Nanobody substitutions against a gamma-glutamylcyclotransferase family protein

The target, from Sphingobium, has this sequence: MNRDREACPLPDPTPIFVYGTLRPGDVGFIEAGLEGRVALLGPACVRGTLYDLGDYPGAVLGGTGLIVGELLRPLDDALLAILDGYELYDPVDEKRSEYLRLRVTIVDANLSAWIYAYNHSLKGVPIIPGGDWRLFRLASL

The starting nanobody is: QVQLQESGGGLVQAGGSLRLSCAVSGIAVRFAFMYWYRQAPGKQRELVAIIVGSDYIEYADSAKGRFTISRDNTKNTVYLQMDNLKPEDTAVYYCNALRKITHYWGQGTQVTVSS

Backbone model:
């Protein structure tokens, strides 16, 4: 698949769209040490389907569904390396990567961002209705 | 399942060196969050060094200039080279891996620096 064909210019610095455990205040945000490394730009959505992997979600891009999240501005040159490690993304071995770092267009904005999309089989994995991990997790309590 | 095993601790004279090893299974060290921590008697556990992603490395102030974190991706092993050791470096040293939301710890290896 050629990711470069969907070229909307990437902003400088390119923001990160987060939709799961990396959302501000969630466990992954804290454990990956993102405090002080990002600024919150605000809420956003992308086109896709969100799946329930248990302790964290996985996104599949495209279609008419929505995934709810936030945009983060990197403040630190090391941020992508940190997020790649957290998401188990290996750019030289994408087949083994649990998530892939992809470009995505923000709904109702002329803006591209990075997202970590799930890269393994989703056979039998439930869809999260409404595409909002935070609301889904609260309702599952 | 992620498992970690530290080795290389021991007794060393002040000014000496030790190399700690952490053998890792269940996660590739190449792109995982890998940490060294230490805990001296009566003190809280403290971060010593981090290696993550392709080559992001950070050190605690107490370790800068004396300690070097590294990894061998072929052996799936993380190292801590400790040079110019001081009695204040005496502690149990722990290897840690973060996979998603969970930290995995080794059993620790004792480092004792005599004056």

The site is largely helical, including the target's Val27 to Ala32 and Ala78 to Glu87, with charged and aromatic residues in nearby loops. Both chains are numbered sequentially, without an antibody numbering scheme. All structures and effects here come from a computational model and have not been checked by experiment. Each trial alters the nanobody's parent sequence, the best so far, which at first has no reliably modelled placement on the target.

What does Phe33Leu/Tyr35Val do in CDR1? The pair is predicted to be harmless but brings no gain, so it is not kept. Both aromatic rings become smaller aliphatic groups, and the placement stays too uncertain to assign contacts.

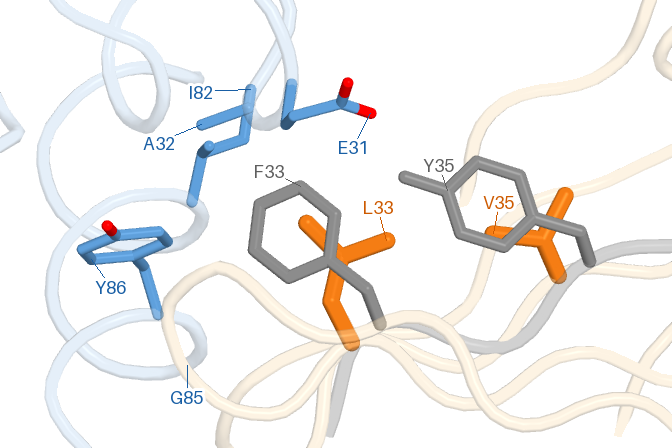
Phe33Leu/Tyr35Val near target Glu31, Ile82 and Tyr86, with old side chains gray, new ones orange and target residues blue. The close-ups each come from a single predicted structure, whose polar contacts are dashed; the discussion ignores those that don't recur across predictions.

How does Ala32Val, also in CDR1, fare? It is predicted to be neutral, and the parent sequence stands. The larger valine grazes target Gly85, apparently too lightly to matter.

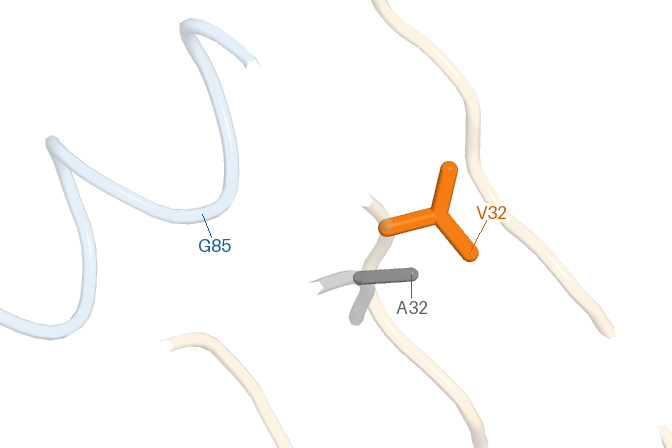
Ala32Val beside target Gly85.

What about Arg99Tyr in CDR3? This substitution is predicted to be harmful. A positive charge gives way to an aromatic ring, but neither version docks convincingly, so no contact explains the loss.

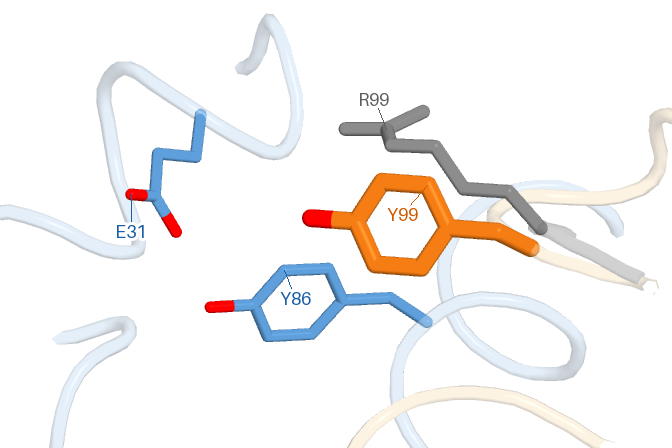
Arg99Tyr near target Glu31 and Tyr86, with the old binder laid onto the new pose.

And Arg99Lys? The prediction is again harmful, although the charge is preserved. With the placement still unsettled, the cause is unclear.

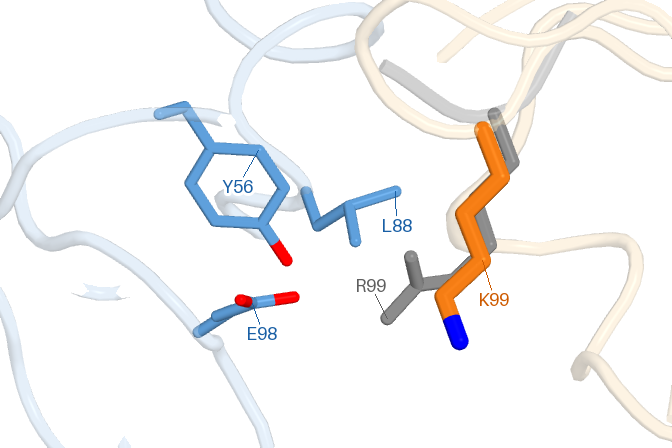
Arg99Lys near target Tyr56, Leu88 and Glu98.

What happens with Phe33Ile in CDR1? It is predicted to be very helpful and joins the parent sequence. The nanobody now takes a defined position, with Ile33 against Ile82, Gly85 and Tyr86 of a target helix. Glycine leaves a shallow spot on a helix surface, which a compact branched side chain may fit better than a ring. The earlier leucine brought no such gain, though it came with a second substitution.

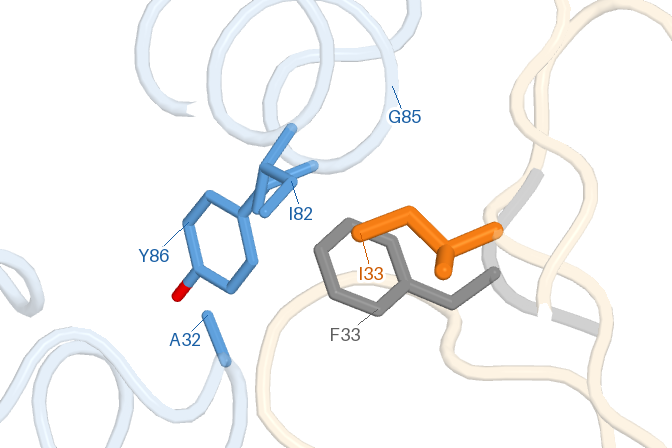
Phe33Ile with target Ala32, Ile82, Gly85 and Tyr86.

Where does Tyr35Trp in CDR1 lead? It is predicted to be harmful. Tyrosine and tryptophan both just brush target Glu31, so the added bulk gains nothing, and the contacts leave the decline unexplained.

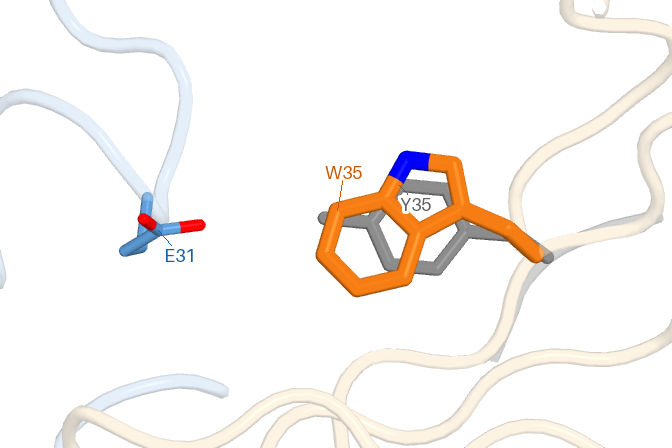
Tyr35Trp beside target Glu31.

What comes of Ile33Phe/Ile101Phe, in CDR1 and CDR3? Together they are predicted to be very harmful. In the parent sequence, Ile33 rests on the target helix and Ile101 on target Thr21, Val27 and Asp55; the variant has no dependable placement. Restoring Phe33 could account for this alone, so the effect of Phe101 is unknown.

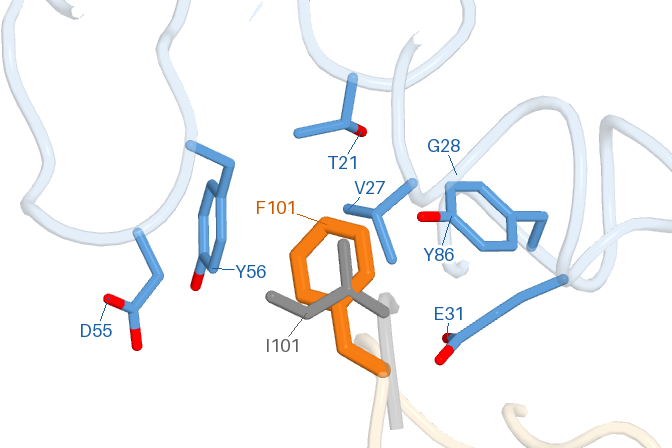
Ile101Phe near target Thr21, Val27 and Asp55.

How does CDR1 respond to Phe31His? The substitution is predicted to be harmful. Phe31 lies against target Leu88, Asp90 and Arg96, whereas histidine only skims Leu88. Despite its charged residues, this patch seems to prefer the larger, nonpolar ring, which can cover leucine and the carbon chain of arginine.

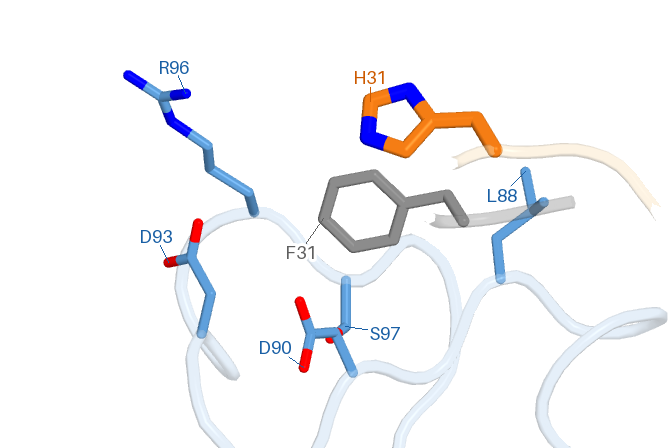
Phe31His near target Leu88, Asp90 and Arg96.

What of Ser54Ala/Arg99Lys, in CDR2 and CDR3? This pair is predicted to be harmless, without displacing the parent sequence. Neither residue at position 54 holds a steady contact. Arg99 packs against target Leu88 and forms a salt bridge with target Glu98; lysine does neither, while the nanobody's Val52 settles onto target Ala81. That gain may offset the loss, but the two substitutions cannot be separated here.

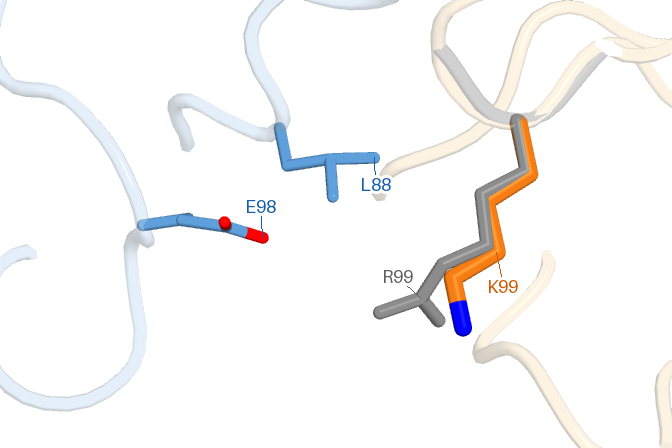
Arg99Lys with target Leu88 and Glu98.

What follows from Lys100Ile in CDR3? It is predicted to be very harmful, and the docking becomes uncertain. Lys100 lies against target Tyr56 and pairs its charge with target Glu87. Isoleucine offers a nonpolar surface but lacks the reach and charge that this spot probably needs.

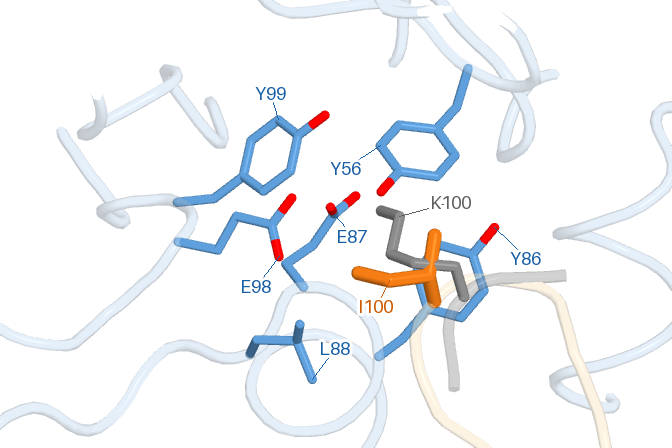
Lys100Ile near target Tyr56 and Glu87, with the variant laid onto the earlier design's pose.

Does Glu58Asp, at the edge of CDR2, make a difference? It is predicted to be harmful. Glu58 forms a salt bridge with target Arg37, while aspartate finds no lasting partner. The charge is the same, so the side chain is probably just too short.

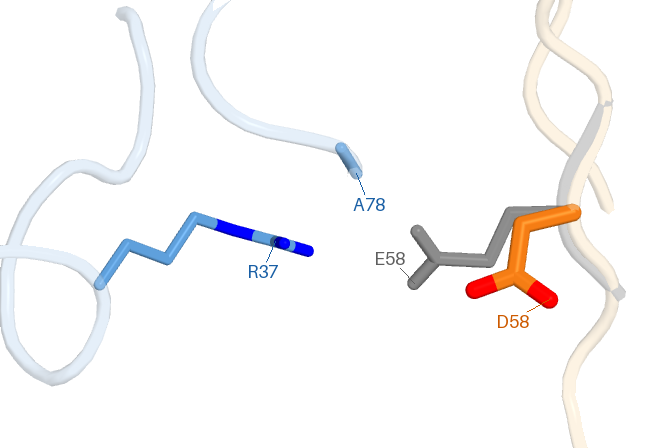
Glu58Asp near target Arg37 and Ala78.

How does Leu98Ile in CDR3 compare? It too is predicted to be harmful. Leucine sits on target Glu31 and Ala32; isoleucine keeps Glu31 but trades Ala32 for Tyr86, and the nanobody's Phe31 loses target Arg96. Branching closer to the backbone may shift how the nanobody is seated.

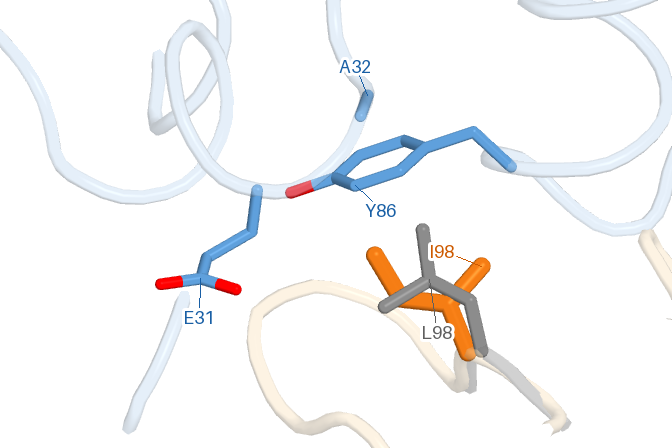
Leu98Ile with target Glu31, Ala32 and Tyr86.

What is the effect of Val52Met in CDR2? The model predicts it to be very harmful. Valine lightly touches target Ala81, Ile82 and Gly85, and methionine presses more fully on the last two. Nearby, the nanobody's Ser54 gains a hydrogen bond to the target's Ala81 backbone, and its Tyr56 reaches target Ile82. In CDR3, however, Leu98 leaves target Ala32 and His103 loses its hydrogen bond to the target's Glu31 backbone. The longer side chain may tilt the nanobody, tightening one edge while opening another.

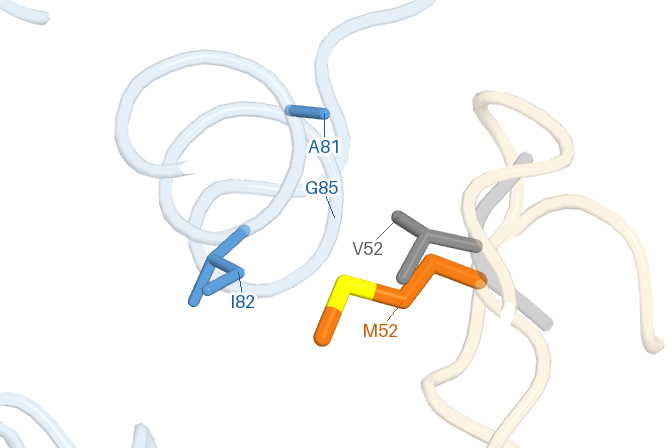
Val52Met with target Ala81, Ile82 and Gly85.

What does Leu98Thr do? It is predicted to be very harmful. The small, polar threonine gives up leucine's packing on target Glu31 and Ala32, and His103 again loses its backbone hydrogen bond. New contacts, from Val52 to target Gly85 and Lys100 to target Tyr99, do not compensate. Leucine probably helps hold CDR3 against this helix.

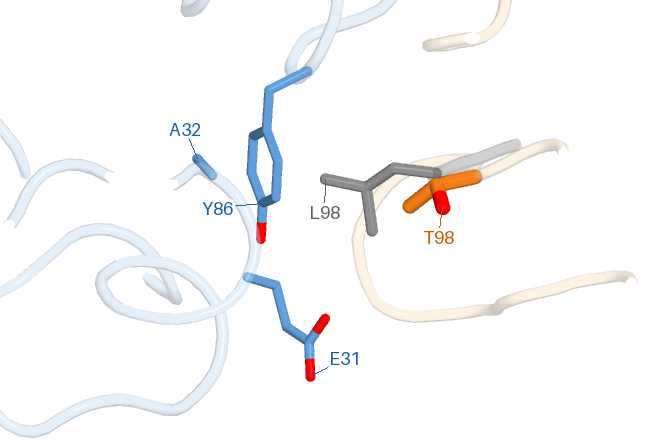
Leu98Thr near target Glu31, Ala32 and Tyr86.

How does Ile101Trp fare in CDR3? The prediction is harmful. Tryptophan keeps isoleucine's contacts with target Thr21, Val27 and Asp55 and adds target Glu31 and Tyr56. Its neighbors rearrange, though: Lys100 switches from target Glu87 to target Glu98, and Arg99 loses its salt bridge to Glu98. The disturbed charge pairs seem to cost more than the extra packing earns.

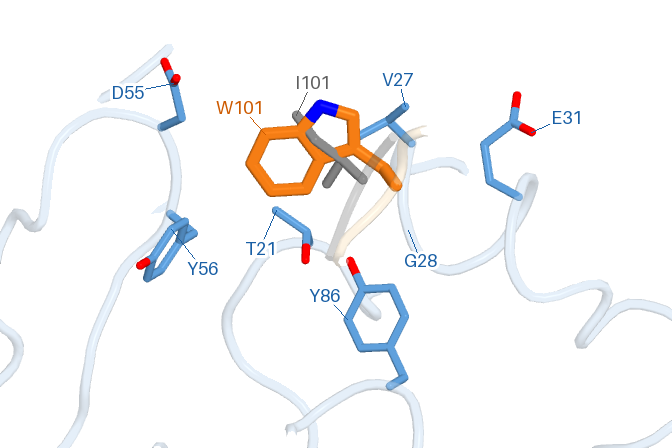
Ile101Trp with target Thr21, Val27, Glu31, Asp55 and Tyr56.

What results from Arg30Tyr/Leu98Phe, in CDR1 and CDR3? The combination is predicted to be very harmful, leaving no trustworthy placement. Arg30, though close to the like charge of target Arg96, forms salt bridges with target Asp90 and Asp93 that tyrosine cannot. Phenylalanine may also crowd the space Leu98 fills at target Glu31 and Ala32. Either substitution, or both, could be responsible.

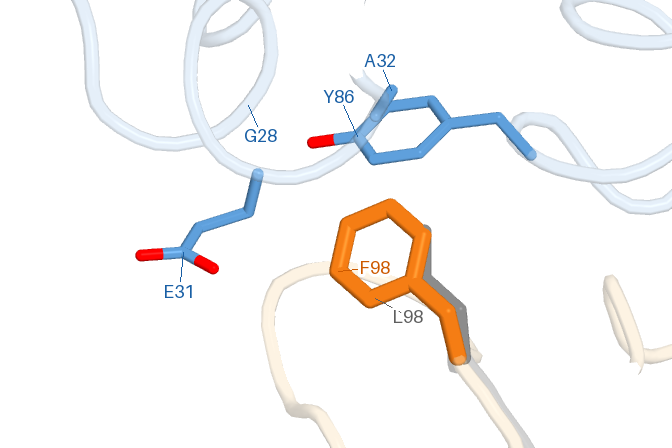
Leu98Phe near target Gly28, Glu31, Ala32 and Tyr86.

And Lys100Tyr? It is predicted to be very harmful, with the docking again unresolved. A ring could in principle pack against target Tyr56, but it cannot replace the salt bridge to target Glu87. Isoleucine fared similarly, which points to a need for lysine's charge or flexible length.

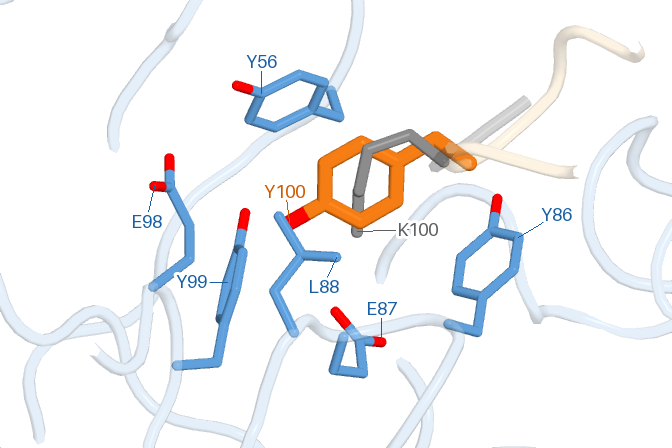
Lys100Tyr near target Tyr56 and Glu87.

What does Ser54Arg/Tyr56His do in CDR2? The pair is predicted to be helpful and is carried forward. Arg54, like serine, has no steady partner, and His56 lies on target Ala78 and Ala81 as tyrosine did. A smaller ring or added positive charge might suit this region, but the contacts do not explain the gain, and neither substitution can be credited alone.

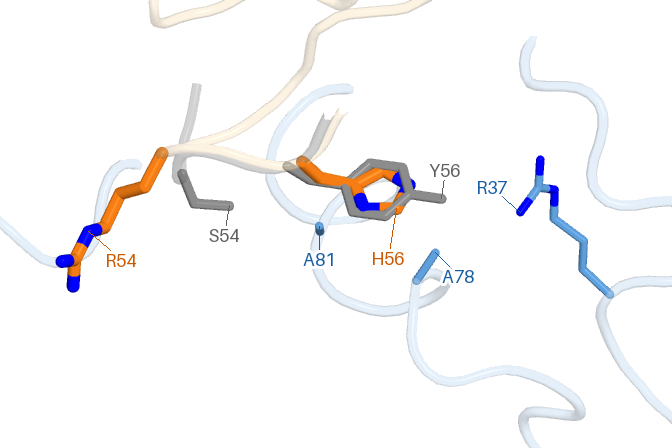
Ser54Arg/Tyr56His near target Arg37, Ala78 and Ala81.

The best design overall carries Phe33Ile/Ser54Arg/Tyr56His. It is predicted to be far better than the start, with moderate confidence in the modelled interface. Its sequence is: QVQLQESGGGLVQAGGSLRLSCAVSGIAVRFAIMYWYRQAPGKQRELVAIIVGRDHIEYADSAKGRFTISRDNTKNTVYLQMDNLKPEDTAVYYCNALRKITHYWGQGTQVTVSS

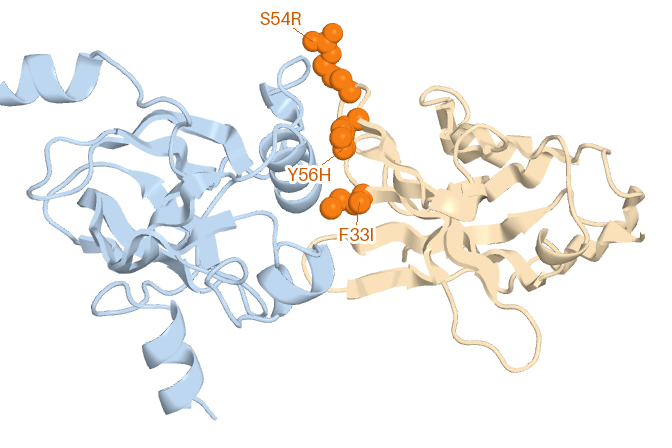
The final complex, with the target pale blue, the binder pale orange and side chains that differ from the start as orange spheres.

For this target, the predictions favor compact nonpolar side chains on the helices: the nanobody's Ile33 on target Gly85 and Tyr86, Val52 on Ala81 and Ile82, and Leu98 on Glu31, Ala32 and Tyr86. Beside them, Ile101 covers target Thr21, Val27 and Asp55, Phe31 supplies a nonpolar ring for target Leu88, Asp90 and Arg96, and His103 hydrogen bonds to target Glu31. His56, on target Ala78 and Ala81, is favored together with Arg54.

Around this core, the predictions favor long charged side chains, with Lys100 reaching target Glu87 and Glu58 reaching target Arg37. Arg30 also pairs with target Asp90, and Arg99 with target Glu98, though the evidence that these are needed is weaker. The predictions argue against extra bulk at nanobody positions 33, 35, 52 and 101, histidine at 31, isoleucine or threonine at 98, an uncharged residue at 100 and a shorter acid at 58. A new local contact appears worthwhile only if the rest of the interface stays in place.